# Fitting a minibinder to a DUF6795 domain

The surface this binder covers is made mostly of beta strands, with a short stretch of acidic loop alongside. Hydrophobic side chains share the strands with arginines and acidic residues, so a partner meets both greasy and charged ground. The surface belongs to a DUF6795 domain-containing protein from Gammaproteobacteria.

The target sequence: MFGLIRYKVHLCCEVKGRLTVGGKPLINQLVERSLTYDEEEVDSVYTDDGGYFTMPAKSLKSRQPGSIFHQPVVRVIIITRYEGVMHTLWFSNQRGINIPNEYKKRMSSLNGDLSLESIDHDFTDPNDKLEKYSVESICRWENI

The starting design, a minibinder of 70 residues: DARKRLKKLFDAANAYLWGNARTEEEALQVLKDFIEKAEKLPVSPEALELYIMLMKREVRWKIRKIREQQ

This is the structural model for those sequences.
């Protein structure tokens, strides 16, 4: 039973990043994104001559957030496949219809060196220590 | 539509994992059962690899949660 109001569900903000392998730019490399709220949406881009890429923000309209039986979760996955190996640039579950600011900060500098191992990045909202986040990624953020 | 069937299989396994699994052994069994079923679907190797990675991540995080409660 859905409510009558259509809500804007923010699936992913704009993504800006760079791919390297051992510090060398990875040119013309396919970056793939999968976004799932109810249905899966997929898109992709290629890195440029400097190894940089940009992916657009995505949203949709849904009545599901108005239902008392619904717990909104958005699954966000960004990967690249290089020499037969899948590398995780971003893997998160977003609770709610709005993108956490801590996700937005990190997605503006999604810089991955494919020689690095993927790790769990655990962090909190500096303004609400009860808001805990985990993201799996090969990326590193030094100035967050 | 094999990719949609894979997604539905994952969503069911994930709902069971977070709603019903109470031990590390039960969580690991969810992963094993998911892989066995997913490998039978006529999906691309790339899609299969992605969804197995997704289930491994969810199971690892569920196990972290179980350990925190002990």
């Amino acid at each position: 039973m859905f409510g009558l109001i259509r809500y804007k569900v923010h699936l992913c903000c704009e993504v800006k990043g760079r791919l390297t392998v051992g510090g060398k730019p990875l040119i013309n490399q396919l970056v793939e994104r999968s976004l799932t709220y109810d249905e899966e949406e997929v898109d992709s881009v290629y890195t440029d001559d400097g190894g940089y890429f940009t992916m657009p923000a995505k949203s949709l309209k849904s009545r599901q957030p108005g239902s008392i039986f619904h717990q909104p979760v958005v699954r966000v996955i960004i990967i690249t496949r290089y020499e037969g190996v899948m590398h995780t640039l971003w893997f998160s579950n977003q609770r709610g219809i709005n993108i956490p600011n801590e996700y937005k900060k990190r997605m503006s500098s999604l810089n991955g060196d494919l020689s690095l191992e993927s790790i769990d990045h655990d962090f909190t909202d500096p303004n609400d220590k009860l808001e805990k986040y985990s993201v799996e990624s090969i990326c590193r953020w030094e100035n967050i | 539509d094999a990719r949609k069937r894979l997604k539905k299989l994952f969503d069911a396994a994930n709902a069971y994992l977070w709603g019903n699994a109470r031990t590390e052994e039960e969580a690991l069994q969810v992963l094993k059962d998911f892989i066995e079923k997913a490998e039978k679907l006529p999906v691309s190797p790339e899609a299969l690899e992605l969804y197995i990675m997704l289930m491994k991540r969810e199971v690892r995080w569920k196990i972290r949660k179980i350990r925190e409660q002990q």

Every structure and binding outcome here is a computed prediction, and none is an experimental measurement.

The binder meets the target through helix 1 and helix 3. Each variant in this ranked series makes one replacement in the working design, meaning the best so far, and is compared with it.

## 1. Arg57 to Ile

How does predicted affinity change when binder Arg57 goes to Ile? It falls. From helix 3, the arginine lies against target Phe91 and forms a salt bridge with target Glu136. Isoleucine keeps no lasting contact, and the binder sits differently, which suggests that the charge pair helps position it. The start remains the working design.

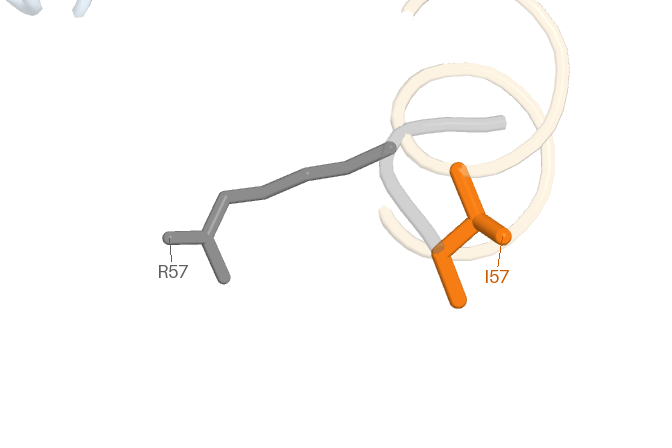
Arg57 to Ile, with the old binder overlaid on the new pose, the old side chain in gray and the new in orange; target residues, blue in other close-ups, are too distant to appear. Here and below, any dashes link polar atoms that lie close in one sampled model; some don't hold up in repeat predictions, and the text doesn't count them.

## 2. Met53 to Asn

Does Met53 to Asn cost the binder predicted binding? Yes, a great deal. This helix 3 methionine rests against target Met86, and with asparagine the binder cannot be placed reliably. A short, polar amide is probably a poor partner for a greasy side chain.

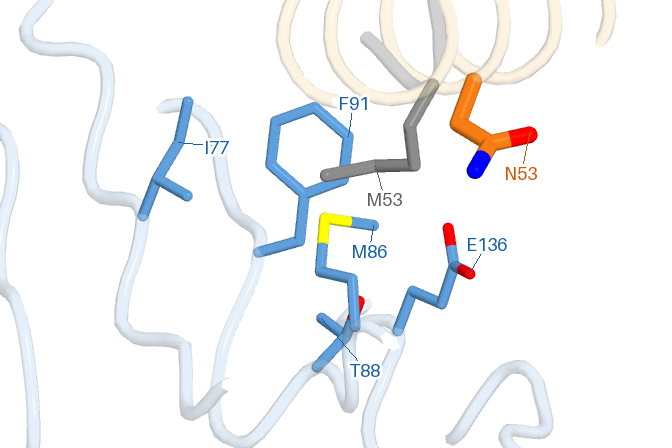
Met53 to Asn, near target Ile77, Met86, Thr88, Phe91 and Glu136.

## 3. Glu49 to Ile

Does Glu49 to Ile improve on the working design? No, predicted binding declines sharply. The glutamate, on helix 3, makes a salt bridge with target Arg81 and touches target Met86. The variant has no dependable position, plausibly because isoleucine offers hydrophobic surface but nothing to answer the arginine's charge.

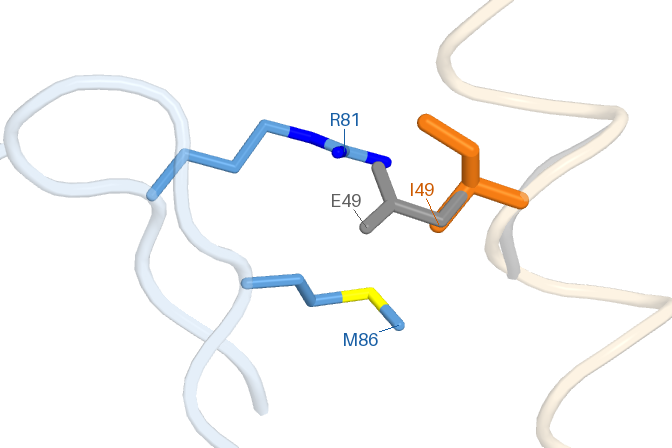
Glu49 to Ile, overlaid on the earlier pose beside target Arg81 and Met86.

## 4. Glu46 to Asp

What does Glu46 to Asp do to predicted affinity? It drops steeply. Binder Glu46, on helix 3, lies against target Arg81 and hydrogen bonds to it through the backbone. Aspartate keeps the charge, yet the binder's placement becomes uncertain, so glutamate's extra carbon may matter for reach or helix stability.

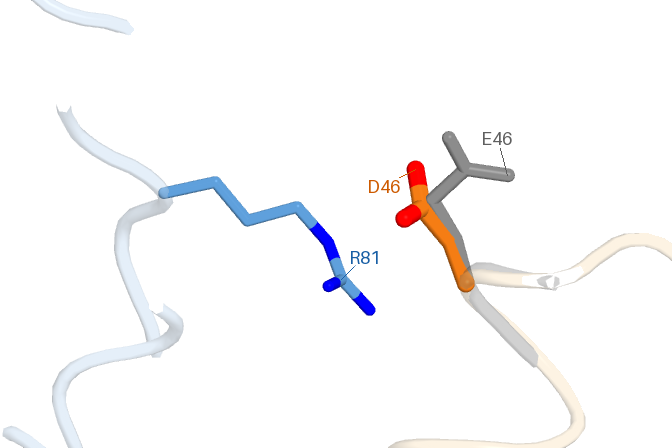
Glu46 to Asp, overlaid on the earlier pose beside target Arg81.

## 5. Leu50 to Val

Is binding expected to suffer with Leu50 to Val? Yes, badly. The leucine extends from helix 3 to target Ile77 and Ile79, while the variant finds no convincing fit. Valine is also hydrophobic, but may be too short to reach these strand residues.

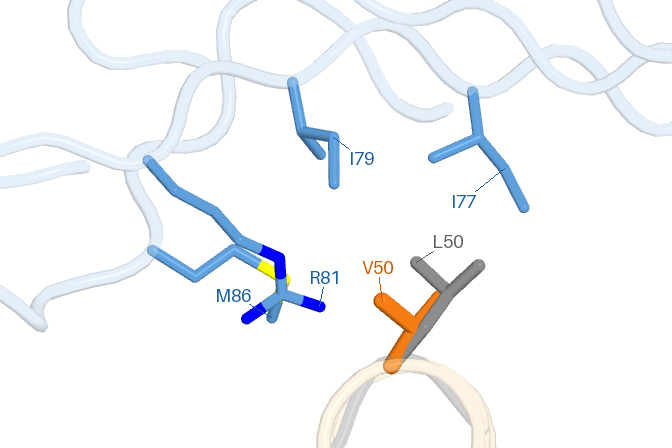
Leu50 to Val, overlaid on the earlier pose near target Ile77, Ile79, Arg81 and Met86.

## 6. Arg57 to Pro

Is Arg57 to Pro predicted to bind better than the working design? No, far worse. The contacts with target Phe91 and Glu136 give way to an unresolved interface. Besides removing the charge, proline lacks the backbone hydrogen a helix relies on, and probably distorts helix 3.

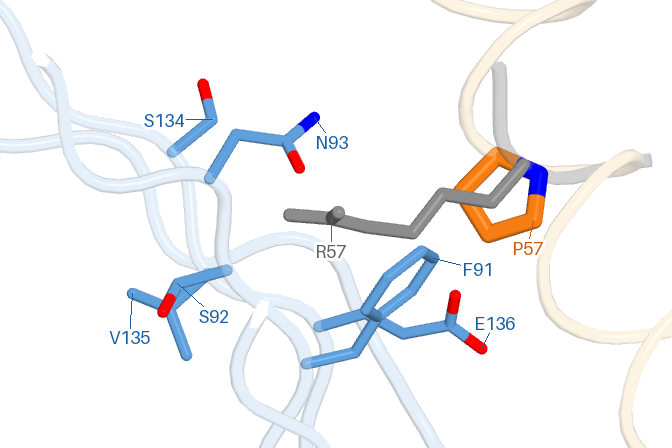
Arg57 to Pro, overlaid on the earlier pose among target residues including Phe91, Asn93 and Glu136.

## 7. Trp61 to Leu

Which way does Trp61 to Leu move predicted affinity? Down. The helix 3 tryptophan hydrogen bonds to target Asp120 and leans on target Ser134. Leucine holds no consistent contact, and the binder takes a different position. The likely losses are the broad ring and its hydrogen bond donor.

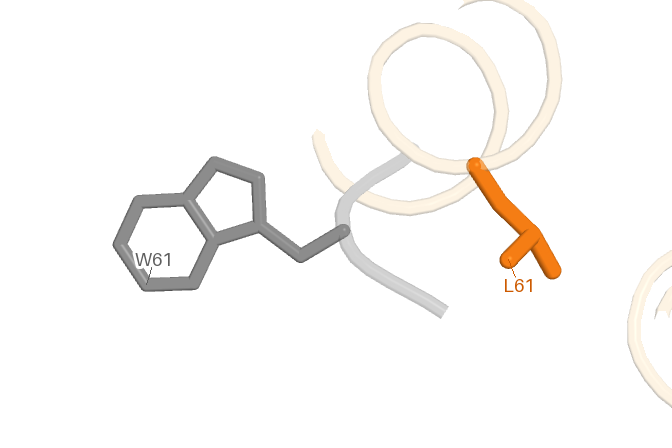
Trp61 to Leu, with the old binder overlaid on the new pose and no target residue near enough to draw.

## 8. Glu49 to Trp

Would Glu49 to Trp give up any predicted binding? Yes, the loss is large. Where glutamate engages target Arg81 and Met86, tryptophan leaves the binder's location in doubt. A big aromatic ring seems no substitute for a negative charge opposite the arginine.

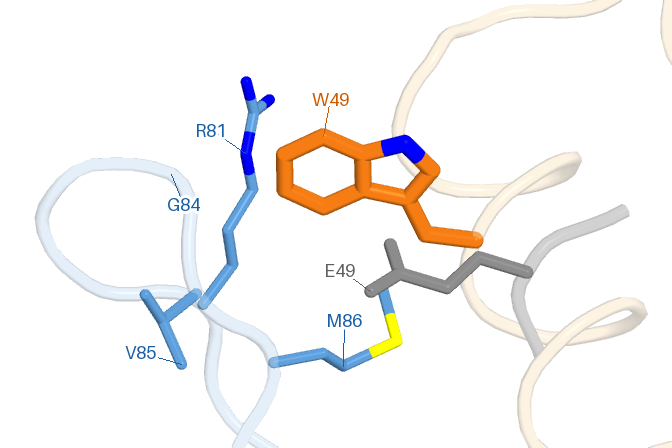
Glu49 to Trp, near target Arg81, Gly84, Val85 and Met86.

## 9. Arg64 to His

Does the Arg64 to His design outdo the working design? No, modelled binding is much weaker. Binder Arg64, late in helix 3, forms salt bridges with target Asp120 and Asp122. The variant yields no trustworthy arrangement, perhaps because histidine is shorter and mostly uncharged at neutral pH.

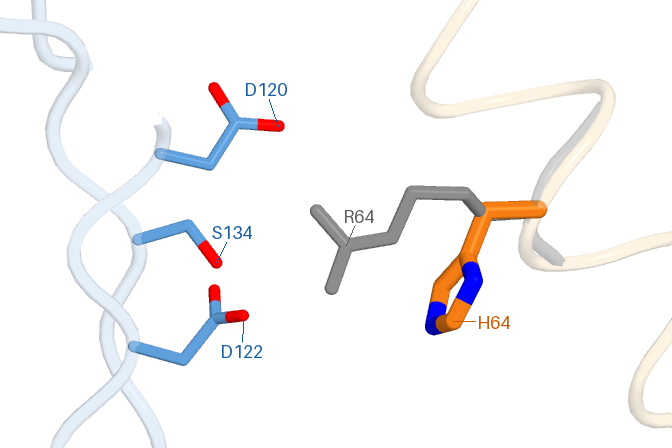
Arg64 to His, overlaid on the earlier pose near target Asp120, Asp122 and Ser134.

## 10. Met53 to Ile

How does predicted affinity respond to Met53 to Ile? It falls a long way. Methionine meets target Met86, but with isoleucine no clear interface emerges. Since polar and hydrophobic replacements both fare poorly, the position may depend on methionine's long, flexible, unbranched shape.

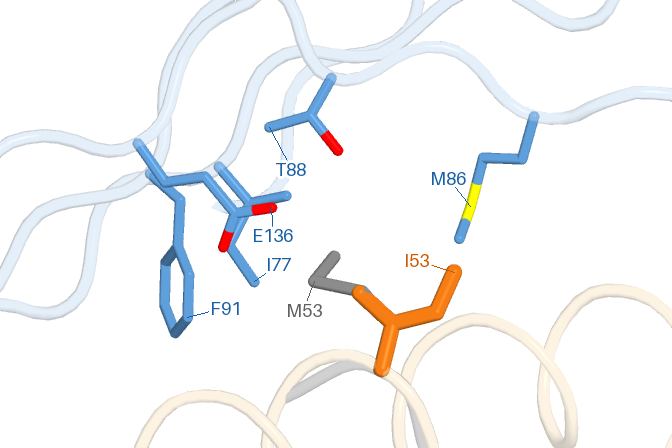
Met53 to Ile, overlaid on the earlier pose near target Ile77, Met86, Thr88, Phe91 and Glu136.

## 11. Asp11 to Pro

Does Asp11 to Pro weaken predicted binding? Yes, greatly. The aspartate links helix 1 to target Arg75 through a salt bridge, and the variant cannot be positioned with any certainty. Proline removes the charge and may bend the helix, effects this design cannot separate.

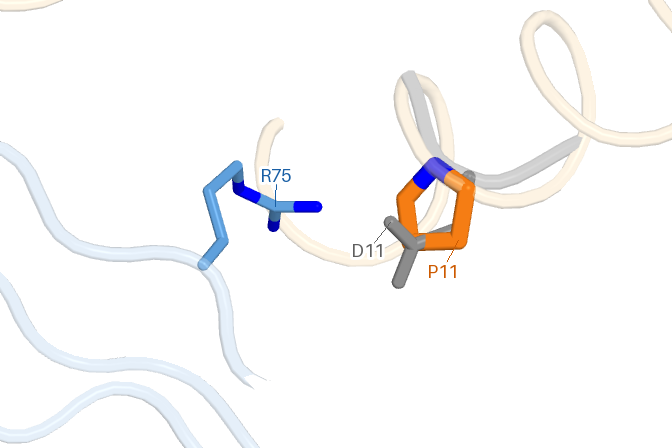
Asp11 to Pro, overlaid on the earlier pose beside target Arg75.

## 12. Lys4 to Leu

Is Lys4 to Leu a step up from the working design? No, computed binding declines severely. This helix 1 lysine only grazes target Glu39, so the contacts do not explain why the binder's placement becomes unreliable. A positive charge near the acidic loop may help from a distance.

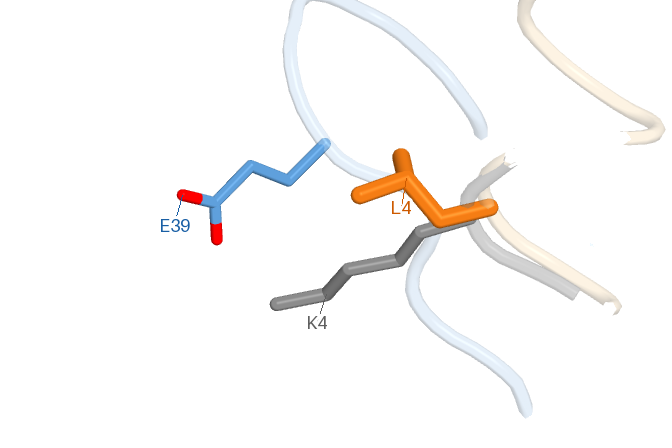
Lys4 to Leu, beside target Glu39.

## 13. Phe10 to Gln

What happens to predicted affinity with Phe10 to Gln? It drops sharply. The phenylalanine on helix 1 sits against target Arg75, whereas the glutamine variant has no well-defined fit. Aromatic rings pair well with arginine's flat, charged end, and an amide probably cannot do the same job.

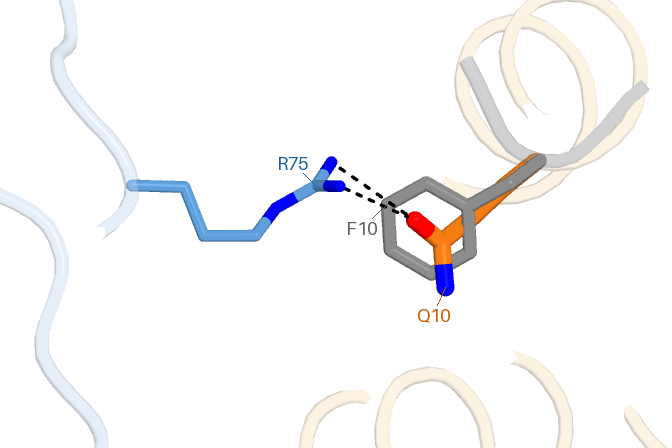
Phe10 to Gln, beside target Arg75.

## 14. Arg64 to Asn

Is there a predicted cost to Arg64 to Asn? Yes, much of the modelled binding goes. Arginine pairs with target Asp120 and Asp122, while asparagine leaves the complex poorly defined. As with histidine, the replacement seems to lack the reach and charge these aspartates favor.

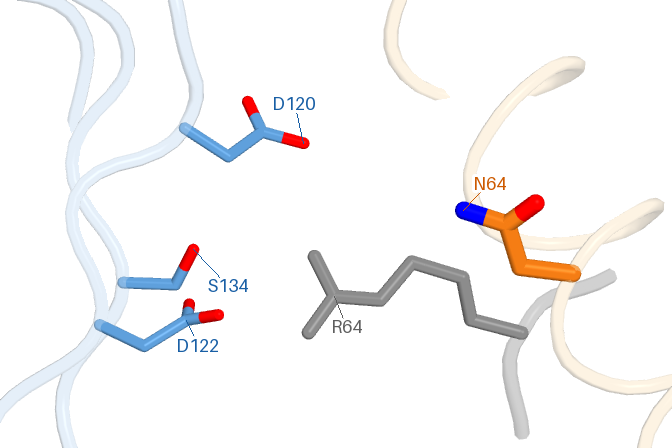
Arg64 to Asn, near target Asp120, Asp122 and Ser134.

## 15. Arg57 to Leu

Does Arg57 to Leu beat the working design? No, predicted binding declines. Leucine could in principle take over the contact with target Phe91, but it cannot form the salt bridge with target Glu136, and the binder's position is uncertain. As with isoleucine, hydrophobicity alone appears insufficient.

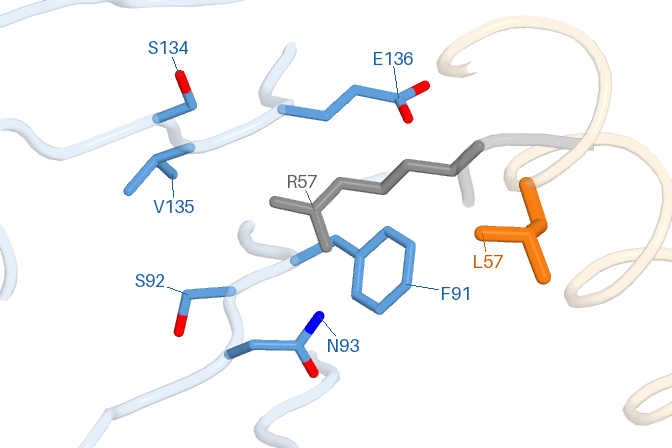
Arg57 to Leu, overlaid on the earlier pose among target residues including Phe91, Asn93 and Glu136.

## 16. Arg64 to Pro

Where does Arg64 to Pro leave predicted affinity? Far lower. Proline cannot reproduce the salt bridges with target Asp120 and Asp122, and no reliable complex results. Helix strain may contribute, but the loss of a long, positive side chain is common to all three replacements here.

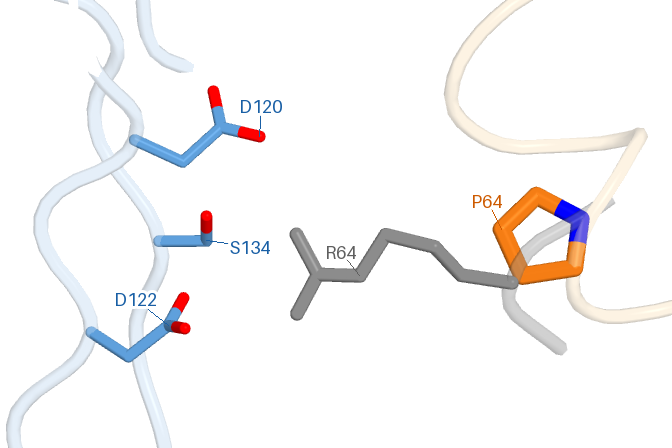
Arg64 to Pro, near target Asp120, Asp122 and Ser134.

## 17. Glu49 to Arg

Is the binder expected to lose affinity with Glu49 to Arg? Yes, heavily. A positive charge replaces the partner of target Arg81, and the binder has no clear resting place. Repulsion is plausible, though the uncharged replacements suggest that losing the acid is damaging enough. The start is still the working design.

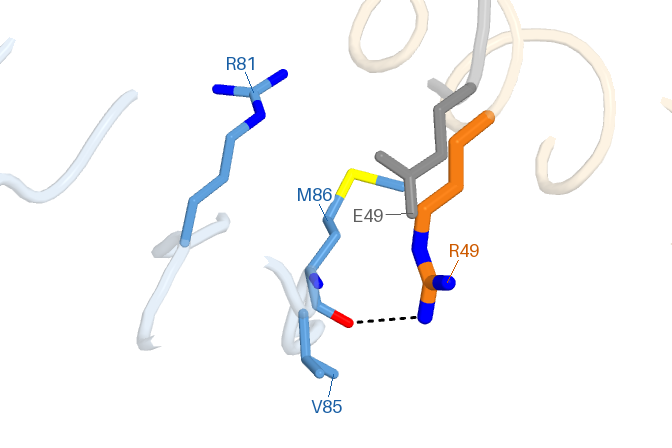
Glu49 to Arg, near target Arg81, Val85 and Met86.

## 18. Leu54 to Val

Does Leu54 to Val improve on the working design? Yes, predicted binding improves greatly. The helix 3 leucine touches target Arg75, Ile77 and Phe91. Valine keeps the hydrophobic partners, Ile77 and Phe91, and no longer meets Arg75.

The contacts alone do not explain so large a gain. One possibility is that leucine crowds this spot, and a shorter side chain lets the helix settle more comfortably on the strands. Val54 is carried forward into the working design.

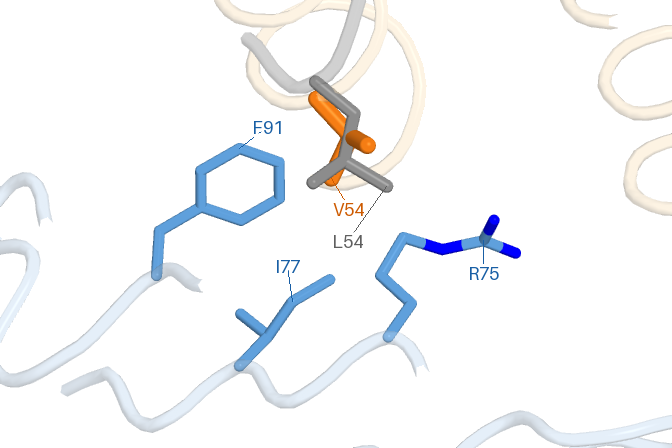
Leu54 to Val, near target Arg75, Ile77 and Phe91.

## 19. Arg57 to Lys

With binder Val54 in place, how does Arg57 to Lys change predicted affinity? It rises. Lysine keeps arginine's contact with target Phe91 and its salt bridge with target Glu136. It also touches target Ile77 and Thr88, hydrogen bonding to the latter, and binder Trp61 gains a contact with target Glu136.

Unlike isoleucine, leucine and proline, lysine preserves the positive charge, and its slimmer tip may fit among these neighbors better than arginine's. The replacement is kept.

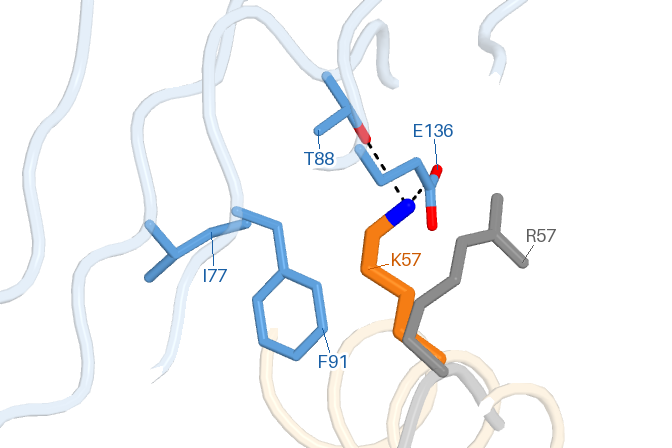
Arg57 to Lys, near target Ile77, Thr88, Phe91 and Glu136.

## What this target wants from a binder

The best design overall combines Leu54 to Val with Arg57 to Lys. Its predicted binding is far better than the start's, and its interface is modelled with confidence.

Its sequence: DARKRLKKLFDAANAYLWGNARTEEEALQVLKDFIEKAEKLPVSPEALELYIMVMKKEVRWKIRKIREQQ

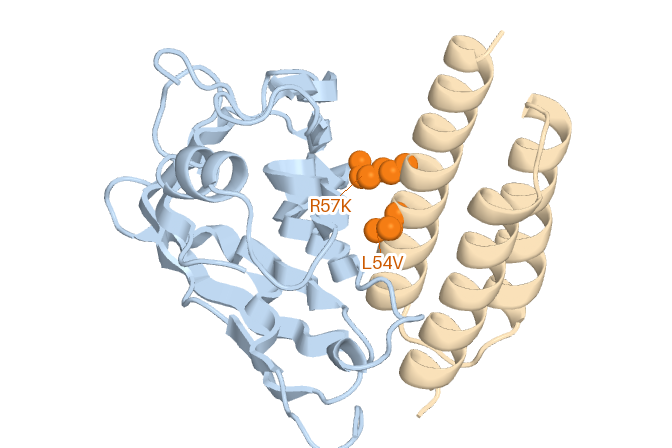
The whole final complex, with the target in pale blue, the binder in pale orange, and binder Val54 and Lys57 as orange spheres.

The predictions favor an interface carried mainly by helix 3, with a carefully sized hydrophobic center. In the final complex, binder Leu50 and Met53 rest on target Met86, while binder Met53 and Val54 cover target Ile77. Size has to be judged site by site: shortening leucine to valine is strongly favored at position 54 and strongly disfavored at 50, and position 53 prefers methionine to asparagine or isoleucine.

Around that center, the predictions favor complementary charge. Early in helix 3, glutamates at 46 and 49 face target Arg81. Further along, binder Lys57, Arg60 and Arg64 meet the target's acidic cluster of Asp120, Asp122 and Glu136, where binder Trp61 adds a broad ring and a hydrogen bond. On helix 1, an aromatic ring at 10 and an acid at 11 suit target Arg75. Binder Arg3, Lys7 and Tyr51 engage the target's acidic stretch from Asp38 to Glu40, and binder Glu58 hydrogen bonds to target Asn93, though these positions, like 60, go untested.

The predictions argue against removing or reversing the paired charges, putting proline in either contacting helix, and giving up the aromatic rings at 10 and 61. They also counsel care with changes that look harmless, such as shortening binder Glu46 or making the peripheral binder Lys4 hydrophobic.